# Designing an antibody against cob(I)yrinic acid a,c-diamide adenosyltransferase

The target is cob(I)yrinic acid a,c-diamide adenosyltransferase: MEKINLELAKKVIAGAEKEAGNIGVQMVISVMDDGGNLVATHRMDDAWLASVDIARNKAWTAVALKMPTSNLEEATVPNAELWGLNTTNQGKIVVFGGGFPLEKDGKIVGAVGVSGGAVPQDVQVAQAAVDTFNAEK

The starting antibody Fv, numbered sequentially along each chain: VH: EVQLVQSGAEVKKPGSSVKVSCKASGYTFNDYIISWVRQAPGQGLEWMGEIVPISGTTYYAQKFQGRVTITADESTSTAYMELSSLRSEDTAVYYCARSDYSRPGVLEYWGQGTLVTVSS VL: NFMLTQPHSVSESPGKTVTISCTRSSGSILKNLVQWYQQRPGSAPTTVIYRFTNRPSGVPDRFSGSIDSSSNSASLTISGLKTEDEADYYCQSYDYQTVYTVFGGGTKLTVL

The two are predicted to dock like this:
């Protein structure tokens, strides 16, 4: 599979929604393709409105930087080398966890982003999306 | 103060099973991942698997798939690792370790270790 | 999917500096962040570096981590060696795609 299609994106999001339900947190889950184009976004009922943008940008950041967004945490605090990274790209770069690349055969084919809780909760739900992708790809 | 306290040393016969416990304190148990790592005498560290306690989701190293079962009990703040069909090669110190969801794979706190000896 | 390779042993005199390498077999070292653990005989490992360069509270600043992308490796450097630094050292990475932890083979540090 070279690109994520809508059918797969919906399955990935359903896996994330199941985990969000397990932990009792309302989330926004976004899936992007390898070009950083939005494929699908679900906002669970009552999830924060701000999380629509944040989840989308976590997915964008993960594909654009080819890494989990949690990897950026220590490098982007005050006095660290990449302080201010989150102000580039018109503010699209999210420097805290909840975004993961989606990979097949060593190649990034898209990304998922999750927002709606504390950062550890967002990462947990995003990992469930990755797990679902790996089971379905 | 975060602590992971493991059950005591065990001597087992080949073909049997062992279940090692890891009791957590000083934090909210369901908020963190518990990993299991073993170390045979004179050998390096070998990751066995981990559990997400709130959902019960587990991940296992392929080498142990089918022989290892990792579980968690929130009511006692305790994780368990059970290894079945024991062989002499399974003689090792078994560690539990905790990681933060926001720093996946970073093993921040370690239990004291549990020696499991498999001999006849 | 990938292996981390460390030298089997290193030795150096008190007061000197030692560097322990951790080379990744496939894919970029930058893809998955590297941790370093110290293990003294009979004891559980403890974290001395996480995410390439960060020291946990209580770890002396003579412990440092670095990356060399050209050799596809991470390194642990211990300056001002003390006899208490004699231990086994393990590097480690996490593969978020398969949810799998990879340890290096370990390096025995001897302080002469």
């Amino acid at each position: 599979m070279e690109k994520i299609n809508l059918e797969l994106a919906k399955k990935v999001i359903a896996g994330a929604e199941k985990e969000a339900g397990n932990i009792g947190v309302q989330m926004v889950i976004s899936v992007m393709d390898d070009g950083g184009n939005l494929v699908a976004t679900h906002r669970m009922d009552d999830a924060w409105l701000a999380s629509v943008d944040i989840a989308r940008n976590k997915a964008w950041t993960a594909v654009a930087l080819k890494m989990p967004t949690s990897n950026l945490e220590e490098a982007t605090v005050p006095n660290a080398e990449l302080w201010g990274l989150n102000t580039t790209n018109q503010g699209k770069i999210v420097v805290f966890g909840g975004g993961f690349p989606l990979e097949k055969d060593g190649k990034i084919v898209g990304a998922v982003g999750v927002s709606g809780g504390a950062v550890p909760q967002d990462v947990q739900v995003a990992q469930a999306a990755v797990d679902t992708f790996n089971a379905e790809k | 103060e975060v602590q992971l306290v493991q059950s005591g040393a065990e001597v087992k016969k080949p073909g049997s099973s062992v279940k090692v416990s890891c009791k957590a304190s000083g934090y909210t148990f369901n908020d963190y991942i518990i990993s299991w790592v073993r170390q045979a005498p004179g050998q390096g560290l070998e990751w066995m698997g981990e559990i997400v306690p709130i959902s019960g989701t587990t991940y296992y190293a392929q080498k142990f798939q089918g022989r290892v079962t990792i579980t968690a009990d929130e009511s006692t703040s305790t994780a368990y690792m059970e290894l079945s069909s024991l062989r002499s090669e399974d003689t090792a110190v078994y560690y539990c370790a905790r990681s933060d969801y926001s720093r996946p794979g970073v093993l921040e706190y370690w239990g004291q270790g549990t020696l499991v000896t498999v001999s006849s | 999917n990938f292996m981390l390779t460390q030298p089997h042993s290193v030795s150096e005199s008190p007061g000197k500096t030692v560097t322990i390498s951790c080379t990744r077999s496939s894919g970029s070292i930058l893809k998955n962040l590297v941790q370093w653990y110290q293990q003294r005989p009979g004891s559980a490992p403890t974290t001395v570096i996480y995410r390439f360069t960060n020291r946990p509270s209580g770890v002396p600043d003579r412990f440092s981590g670095s990356i060399d992308s050209s050799s596809n490796s991470a390194s642990l450097t211990i300056s001002g060696l003390k006899t208490e630094d004699e231990a086994d050292y393990y590097c480690q990475s996490y593969d978020y795609q398969t949810v799998y932890t990879v340890f290096g083979g370990g390096t025995k540090l001897t302080v002469l």

All structures and shifts in binding are computed predictions, unconfirmed by experiment.

## Heavy-chain Met54 and Asn104, light-chain Ile31

What happens with methionine in place of heavy-chain Ile54, asparagine in place of heavy-chain Pro104 and isoleucine in place of light-chain Lys31?

Together they are predicted to stabilize the complex, and this design becomes the running best. In CDR-H2, Ile54 rests only against target Ile23, while the longer, flexible methionine also reaches target Pro120, Gln121 and Gln124. Asn104 in CDR-H3 grazes target Asn71, and Ile31 in CDR-L1 gives up lysine's salt bridge to target Glu103. The wider packing may outweigh that loss, though this design cannot separate the mutations.

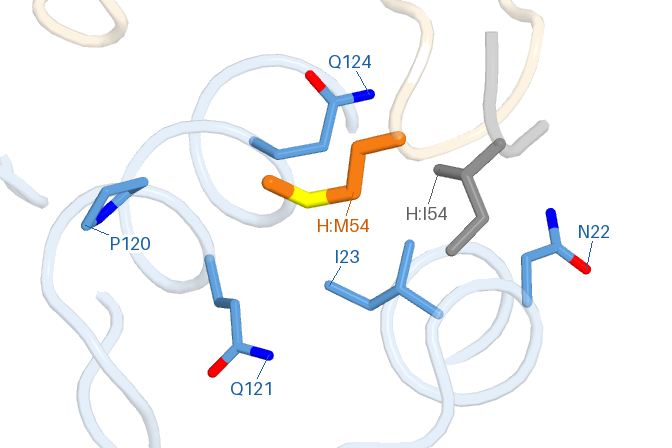
Methionine (orange) in place of heavy-chain Ile54 (gray), with target Ile23, Pro120, Gln121 and Gln124 in blue. Dashes in these pictures mark polar contacts in a single prediction; the description keeps to bonds found in a majority of the models.

## Heavy-chain Gly104, light-chain Ser53 and Leu94

What follows from glycine in place of heavy-chain Asn104, serine in place of light-chain Thr53 and leucine in place of light-chain Tyr94?

The trio is predicted to destabilize the complex greatly. Beforehand, Asn104 only brushes target Asn71, Tyr94 brushes target Gln127, and Thr53 has no lasting contact. The new design cannot be placed reliably on the target, and those faint contacts do not explain the loss.

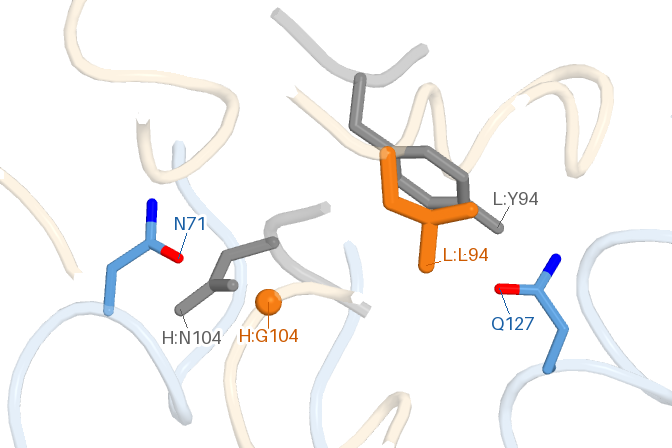
Glycine in place of heavy-chain Asn104 and leucine in place of light-chain Tyr94, with target Asn71 and Gln127.

## Heavy-chain Ile52, light-chain Ser97 and Gln98

How does a design fare with isoleucine in place of heavy-chain Val52, serine in place of light-chain Gln97 and glutamine in place of light-chain Thr98?

A less stable complex is predicted. In CDR-L3, Gln97 lies against target Glu103 and hydrogen-bonds to the target backbone at Pro101 and Glu103. Serine, probably too short, keeps only a bond from its own backbone to target Asn134. Ile52 meets target Gln124 as valine does, and Gln98 adds only glancing contacts.

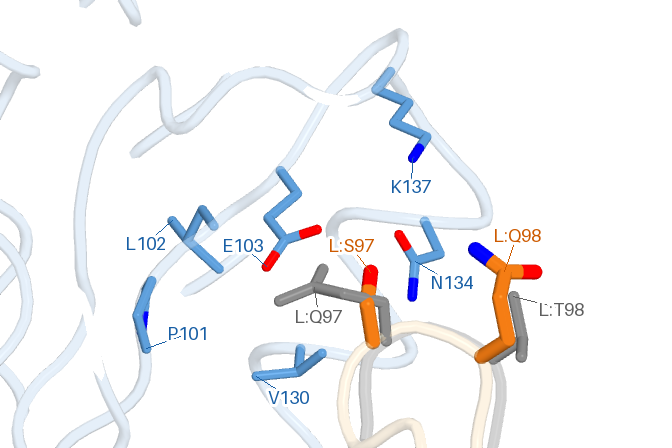
Serine and glutamine in place of light-chain Gln97 and Thr98, with target Pro101, Glu103 and Asn134.

## Heavy-chain Pro106 and Phe107

What about proline in place of heavy-chain Val106 and phenylalanine in place of heavy-chain Leu107?

This pair is predicted to stabilize the complex, and both mutations carry forward. Neither CDR-H3 position holds a steady target contact before or after, so the effect may come through loop shape. Elsewhere, heavy-chain Asn104 gains a hydrogen bond to the backbone of target Ser70 and the backbone of light-chain Ile31 bonds to target Asn71, while light-chain Tyr50 lets go of target Glu74.

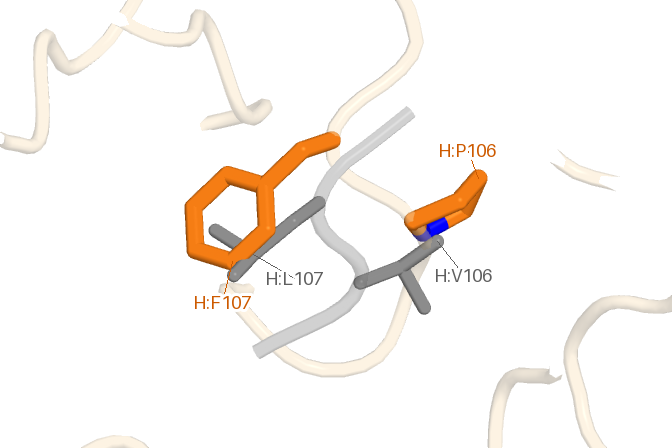
Proline and phenylalanine in place of heavy-chain Val106 and Leu107, with no target residue near enough to draw.

## Heavy-chain Val57 and Leu59, light-chain Ala51

What comes of valine in place of heavy-chain Thr57, leucine in place of heavy-chain Tyr59 and alanine in place of light-chain Arg51?

Severe destabilization is predicted, with no dependable model of the complex. In the running best, Thr57 hydrogen-bonds to target Glu19, Tyr59 bonds to target Asp131, and Arg51 forms a salt bridge with target Glu74. The nonpolar replacements cannot offer such bonds, plausibly leaving these acidic groups without partners.

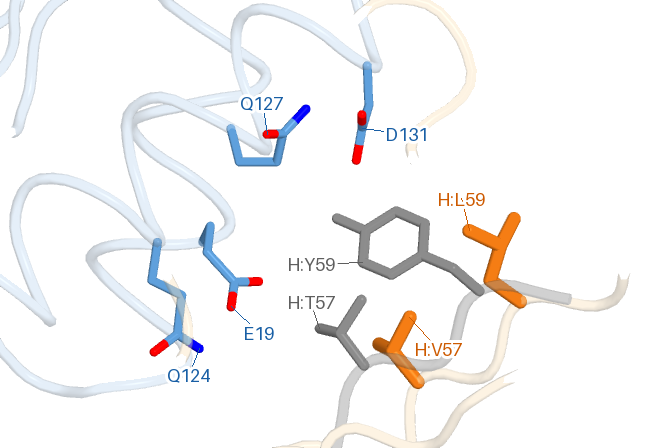
Valine and leucine in place of heavy-chain Thr57 and Tyr59, with target Glu19 and Asp131.

## Heavy-chain Ile54

What does isoleucine in place of heavy-chain Met54 do alone?

This reversal is predicted to destabilize the complex sharply. Methionine nestles against target Ile23, Pro120 and Gln121, whereas isoleucine merely skims target Ile23 and Gln124. The comparison isolates methionine's contribution, and suggests that its long, unbranched side chain suits the span between two target helices.

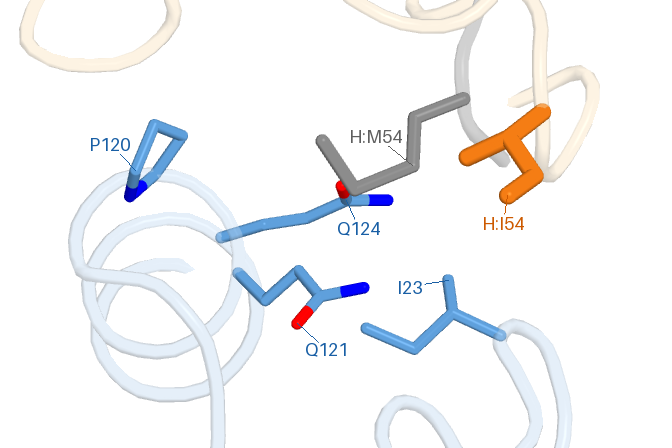
Isoleucine in place of heavy-chain Met54, with target Ile23, Pro120, Gln121 and Gln124.

## Light-chain Gly96

How does glycine in place of light-chain Tyr96 affect the complex?

It is predicted to destabilize it. This CDR-L3 tyrosine lays its ring against target Pro68, Phe100 and Pro101 and hydrogen-bonds to target Glu103. Glycine retains only the bond from its backbone to target Gln127. An aromatic ring with a polar tip seems well matched to this nonpolar patch with an acidic edge.

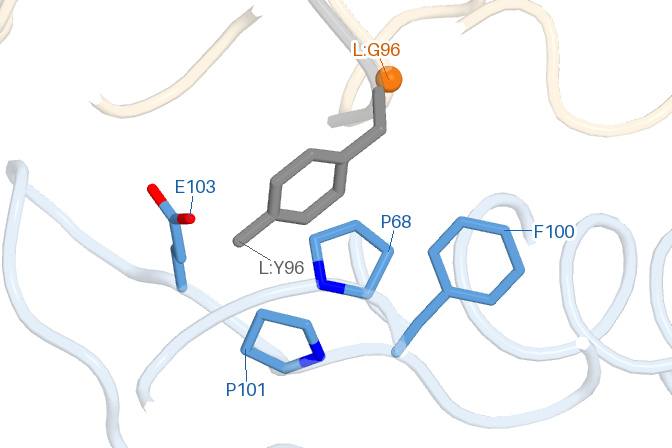
Glycine in place of light-chain Tyr96, with target Pro68, Phe100, Pro101 and Glu103.

## Heavy-chain Gly104

What if glycine in place of heavy-chain Asn104 is the only mutation?

The complex is predicted to lose stability. Asparagine's amide hydrogen-bonds to target Asn71 and the backbone of target Ser70, and glycine keeps no steady contact. Losing those bonds is a likely cause, and glycine may also loosen the loop.

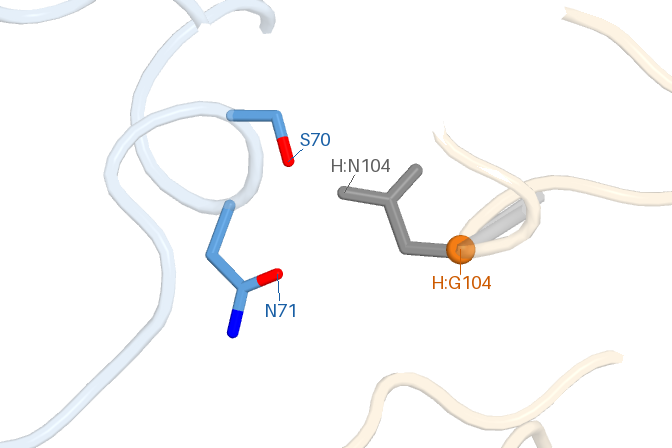
Glycine in place of heavy-chain Asn104, with target Ser70 and Asn71.

## Heavy-chain Asn59

What is the effect of asparagine in place of heavy-chain Tyr59?

The mutation is predicted to destabilize the complex. Tyr59 in CDR-H2 both presses against target Asp131 and hydrogen-bonds to it. Asparagine is polar but makes no lasting contact, suggesting that this position needs reach as well as bonding ability.

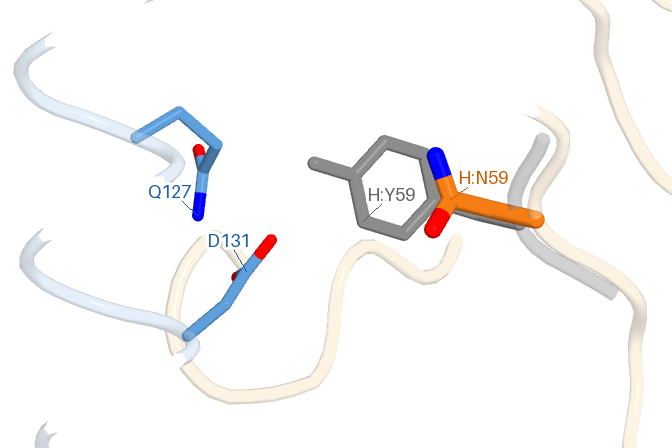
Asparagine in place of heavy-chain Tyr59, with target Gln127 and Asp131.

## Light-chain Trp30

What happens with tryptophan in place of light-chain Leu30?

A more stable complex is predicted, making this design the running best. Leucine has no steady target contact, while the larger tryptophan just reaches target Met67, and neighboring light-chain Ile31 now packs against that methionine. Since the ring's own contact is light, the benefit may come from how CDR-L1 settles.

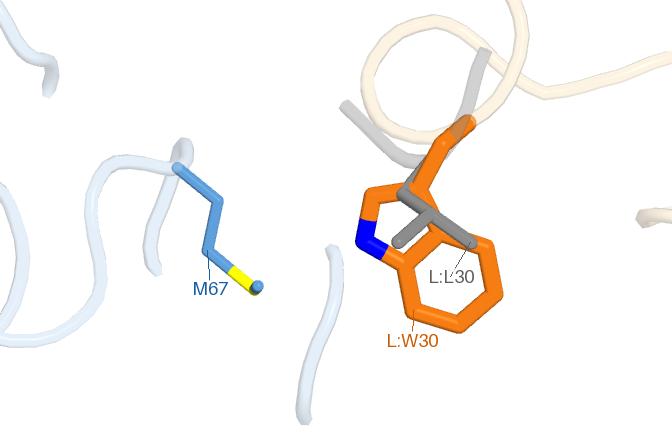
Tryptophan in place of light-chain Leu30, with target Met67.

## Heavy-chain Asp54 and Asn59

What follows from aspartate in place of heavy-chain Met54 and asparagine in place of heavy-chain Tyr59?

They are predicted to destabilize the complex strongly. Asp54 keeps target Ile23 but loses target Pro120, Gln121 and Gln124, and Asn59 again loses target Asp131. Asn59 alone costs less in an earlier design, hinting that a short, charged side chain fits poorly where methionine packs.

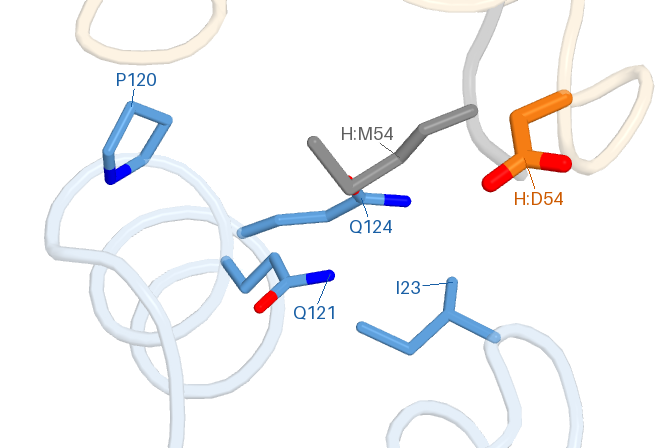
Aspartate in place of heavy-chain Met54, with target Ile23, Pro120, Gln121 and Gln124.

## Heavy-chain His106

How does histidine in place of heavy-chain Pro106 fare?

Predicted stability falls. Neither residue touches the target consistently, so contacts do not explain the result. Proline's restricted backbone may help hold CDR-H3 in a useful shape.

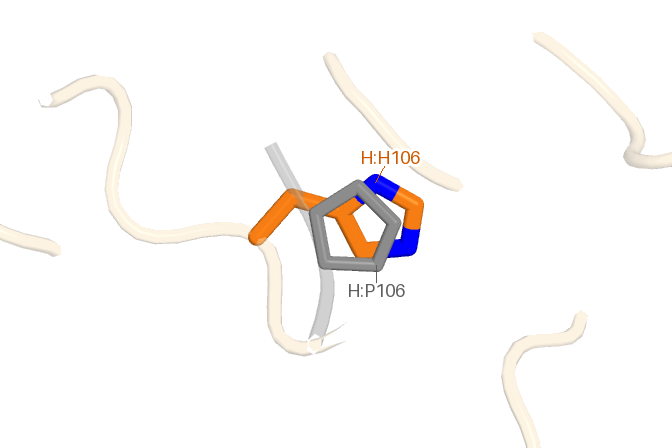
Histidine in place of heavy-chain Pro106, with no target residue near enough to draw.

## Heavy-chain Asp55 and Ile59

What about aspartate in place of heavy-chain Ser55 and isoleucine in place of heavy-chain Tyr59?

The pair is predicted to destabilize the complex greatly, leaving the antibody's placement uncertain. Ser55 hydrogen-bonds to target Glu19 and Gln124, and through its backbone to target Asn22. Aspartate might repel that glutamate, while isoleucine cannot reproduce tyrosine's hydrogen bond to target Asp131.

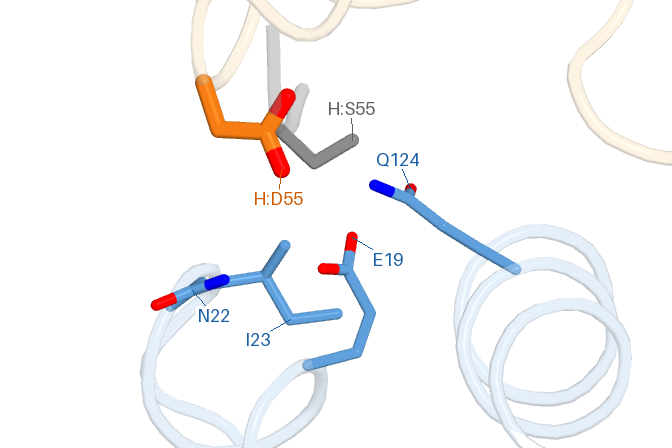
Aspartate in place of heavy-chain Ser55, with target Glu19, Asn22 and Gln124.

## Heavy-chain His59 and Lys103

What comes of histidine in place of heavy-chain Tyr59 and lysine in place of heavy-chain Arg103?

The prediction is a far less stable complex. Histidine preserves the hydrogen bond to target Asp131 but not the packing, and lysine loses arginine's faint contacts with target Gln124 and Gln127. Heavy-chain Met54 also slips off target Pro120, and light-chain Gln97 loses its bond to target Pro101, so the cost may be spread across the interface.

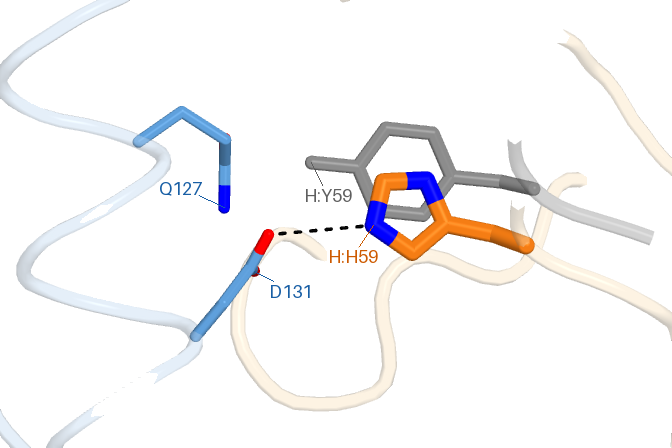
Histidine in place of heavy-chain Tyr59, with target Gln127 and Asp131.

## Heavy-chain Asn55 and Gly103

What changes with asparagine in place of heavy-chain Ser55 and glycine in place of heavy-chain Arg103?

These mutations are predicted to destabilize the complex severely. Asn55 still bonds to target Glu19 and Gln124 but loses target Asn22, and Gly103 has no steady contact. The same contacts with target Pro120 and Pro101 disappear as in the lysine design, hinting that Arg103 supports the interface indirectly.

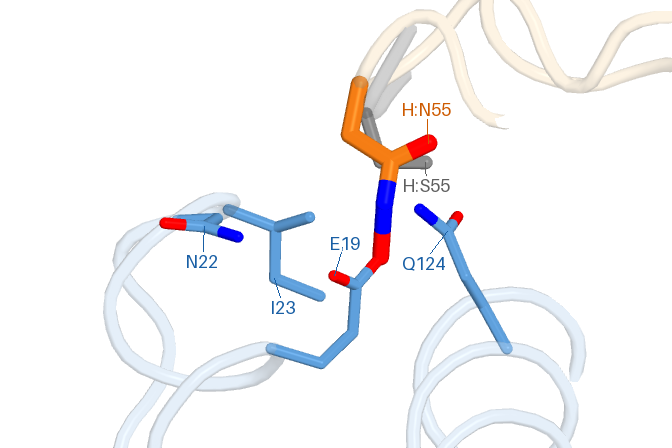
Asparagine in place of heavy-chain Ser55, with target Glu19, Asn22 and Gln124.

## Heavy-chain Leu54 and Ser104

How does a design fare with leucine in place of heavy-chain Met54 and serine in place of heavy-chain Asn104?

A large destabilization is predicted. Leucine holds target Ile23 and Gln124 but misses target Pro120 and Gln121, and serine reduces the hydrogen bond with target Asn71 to a passing touch. Both keep the general chemistry of the residues they replace, but apparently lack the length.

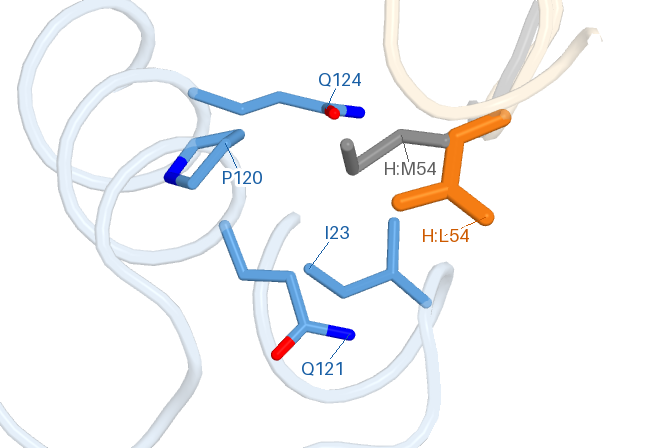
Leucine in place of heavy-chain Met54, with target Ile23, Pro120, Gln121 and Gln124.

## Heavy-chain Thr52, Gln55 and Leu103

What happens when the heavy chain has threonine in place of Val52, glutamine in place of Ser55 and leucine in place of Arg103?

The combination is predicted to destabilize the complex greatly, and no trustworthy bound arrangement emerges. Threonine adds polarity where valine meets target Gln124, glutamine may crowd serine's site beside target Glu19, and leucine removes arginine's charge. Their separate effects are unknown.

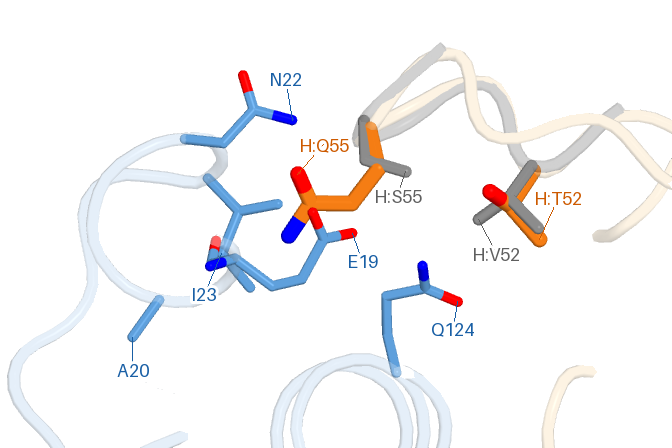
Threonine and glutamine in place of heavy-chain Val52 and Ser55, overlaid on the earlier design's pose, with target Glu19, Asn22 and Gln124.

## The resulting design

The overall best carries heavy-chain Met54, Asn104, Pro106 and Phe107 with light-chain Trp30 and Ile31, and is predicted to form a far more stable complex than the start, with a confidently modelled interface.

Its sequence: VH: EVQLVQSGAEVKKPGSSVKVSCKASGYTFNDYIISWVRQAPGQGLEWMGEIVPMSGTTYYAQKFQGRVTITADESTSTAYMELSSLRSEDTAVYYCARSDYSRNGPFEYWGQGTLVTVSS VL: NFMLTQPHSVSESPGKTVTISCTRSSGSIWINLVQWYQQRPGSAPTTVIYRFTNRPSGVPDRFSGSIDSSSNSASLTISGLKTEDEADYYCQSYDYQTVYTVFGGGTKLTVL

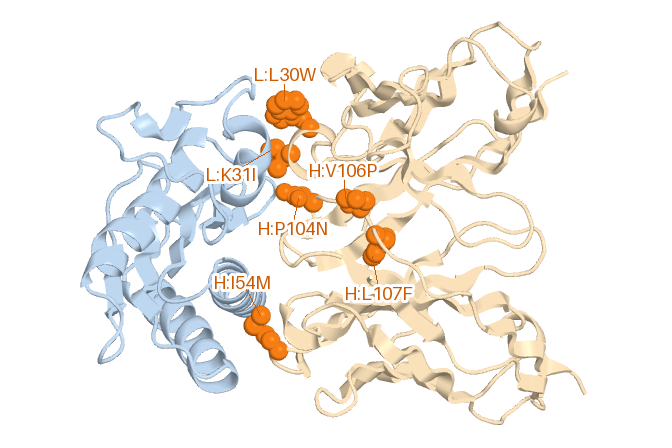
The whole complex, with the target pale blue, the antibody pale orange and side chains that differ from the start as orange spheres.

## What this target wants from a binder

Single mutations give the clearest guidance. In the heavy chain, the predictions favor a long, flexible, nonpolar Met54 spanning target Ile23 and Pro120, a Tyr59 that both packs against and bonds to target Asp131, and the amide of Asn104 beside target Asn71. In the light chain, they favor aromatic Tyr96 over target Pro68, Phe100 and Pro101. They also prefer bulky light-chain Trp30 and rigid heavy-chain Pro106, perhaps for loop shape.

Designs with several mutations suggest, less firmly, keeping small, polar heavy-chain Ser55 near target Glu19, positive light-chain Arg51 opposite target Glu74, the long amide of light-chain Gln97 along the target strand at Pro101, and heavy-chain Arg103 despite its faint contacts.

The predictions disfavor shorter or branched replacements for heavy-chain Met54 and glycine in place of light-chain Tyr96 or heavy-chain Asn104. More tentatively, they argue against nonpolar or acidic replacements for the residues that bond to target Glu19, Glu74 and Asp131.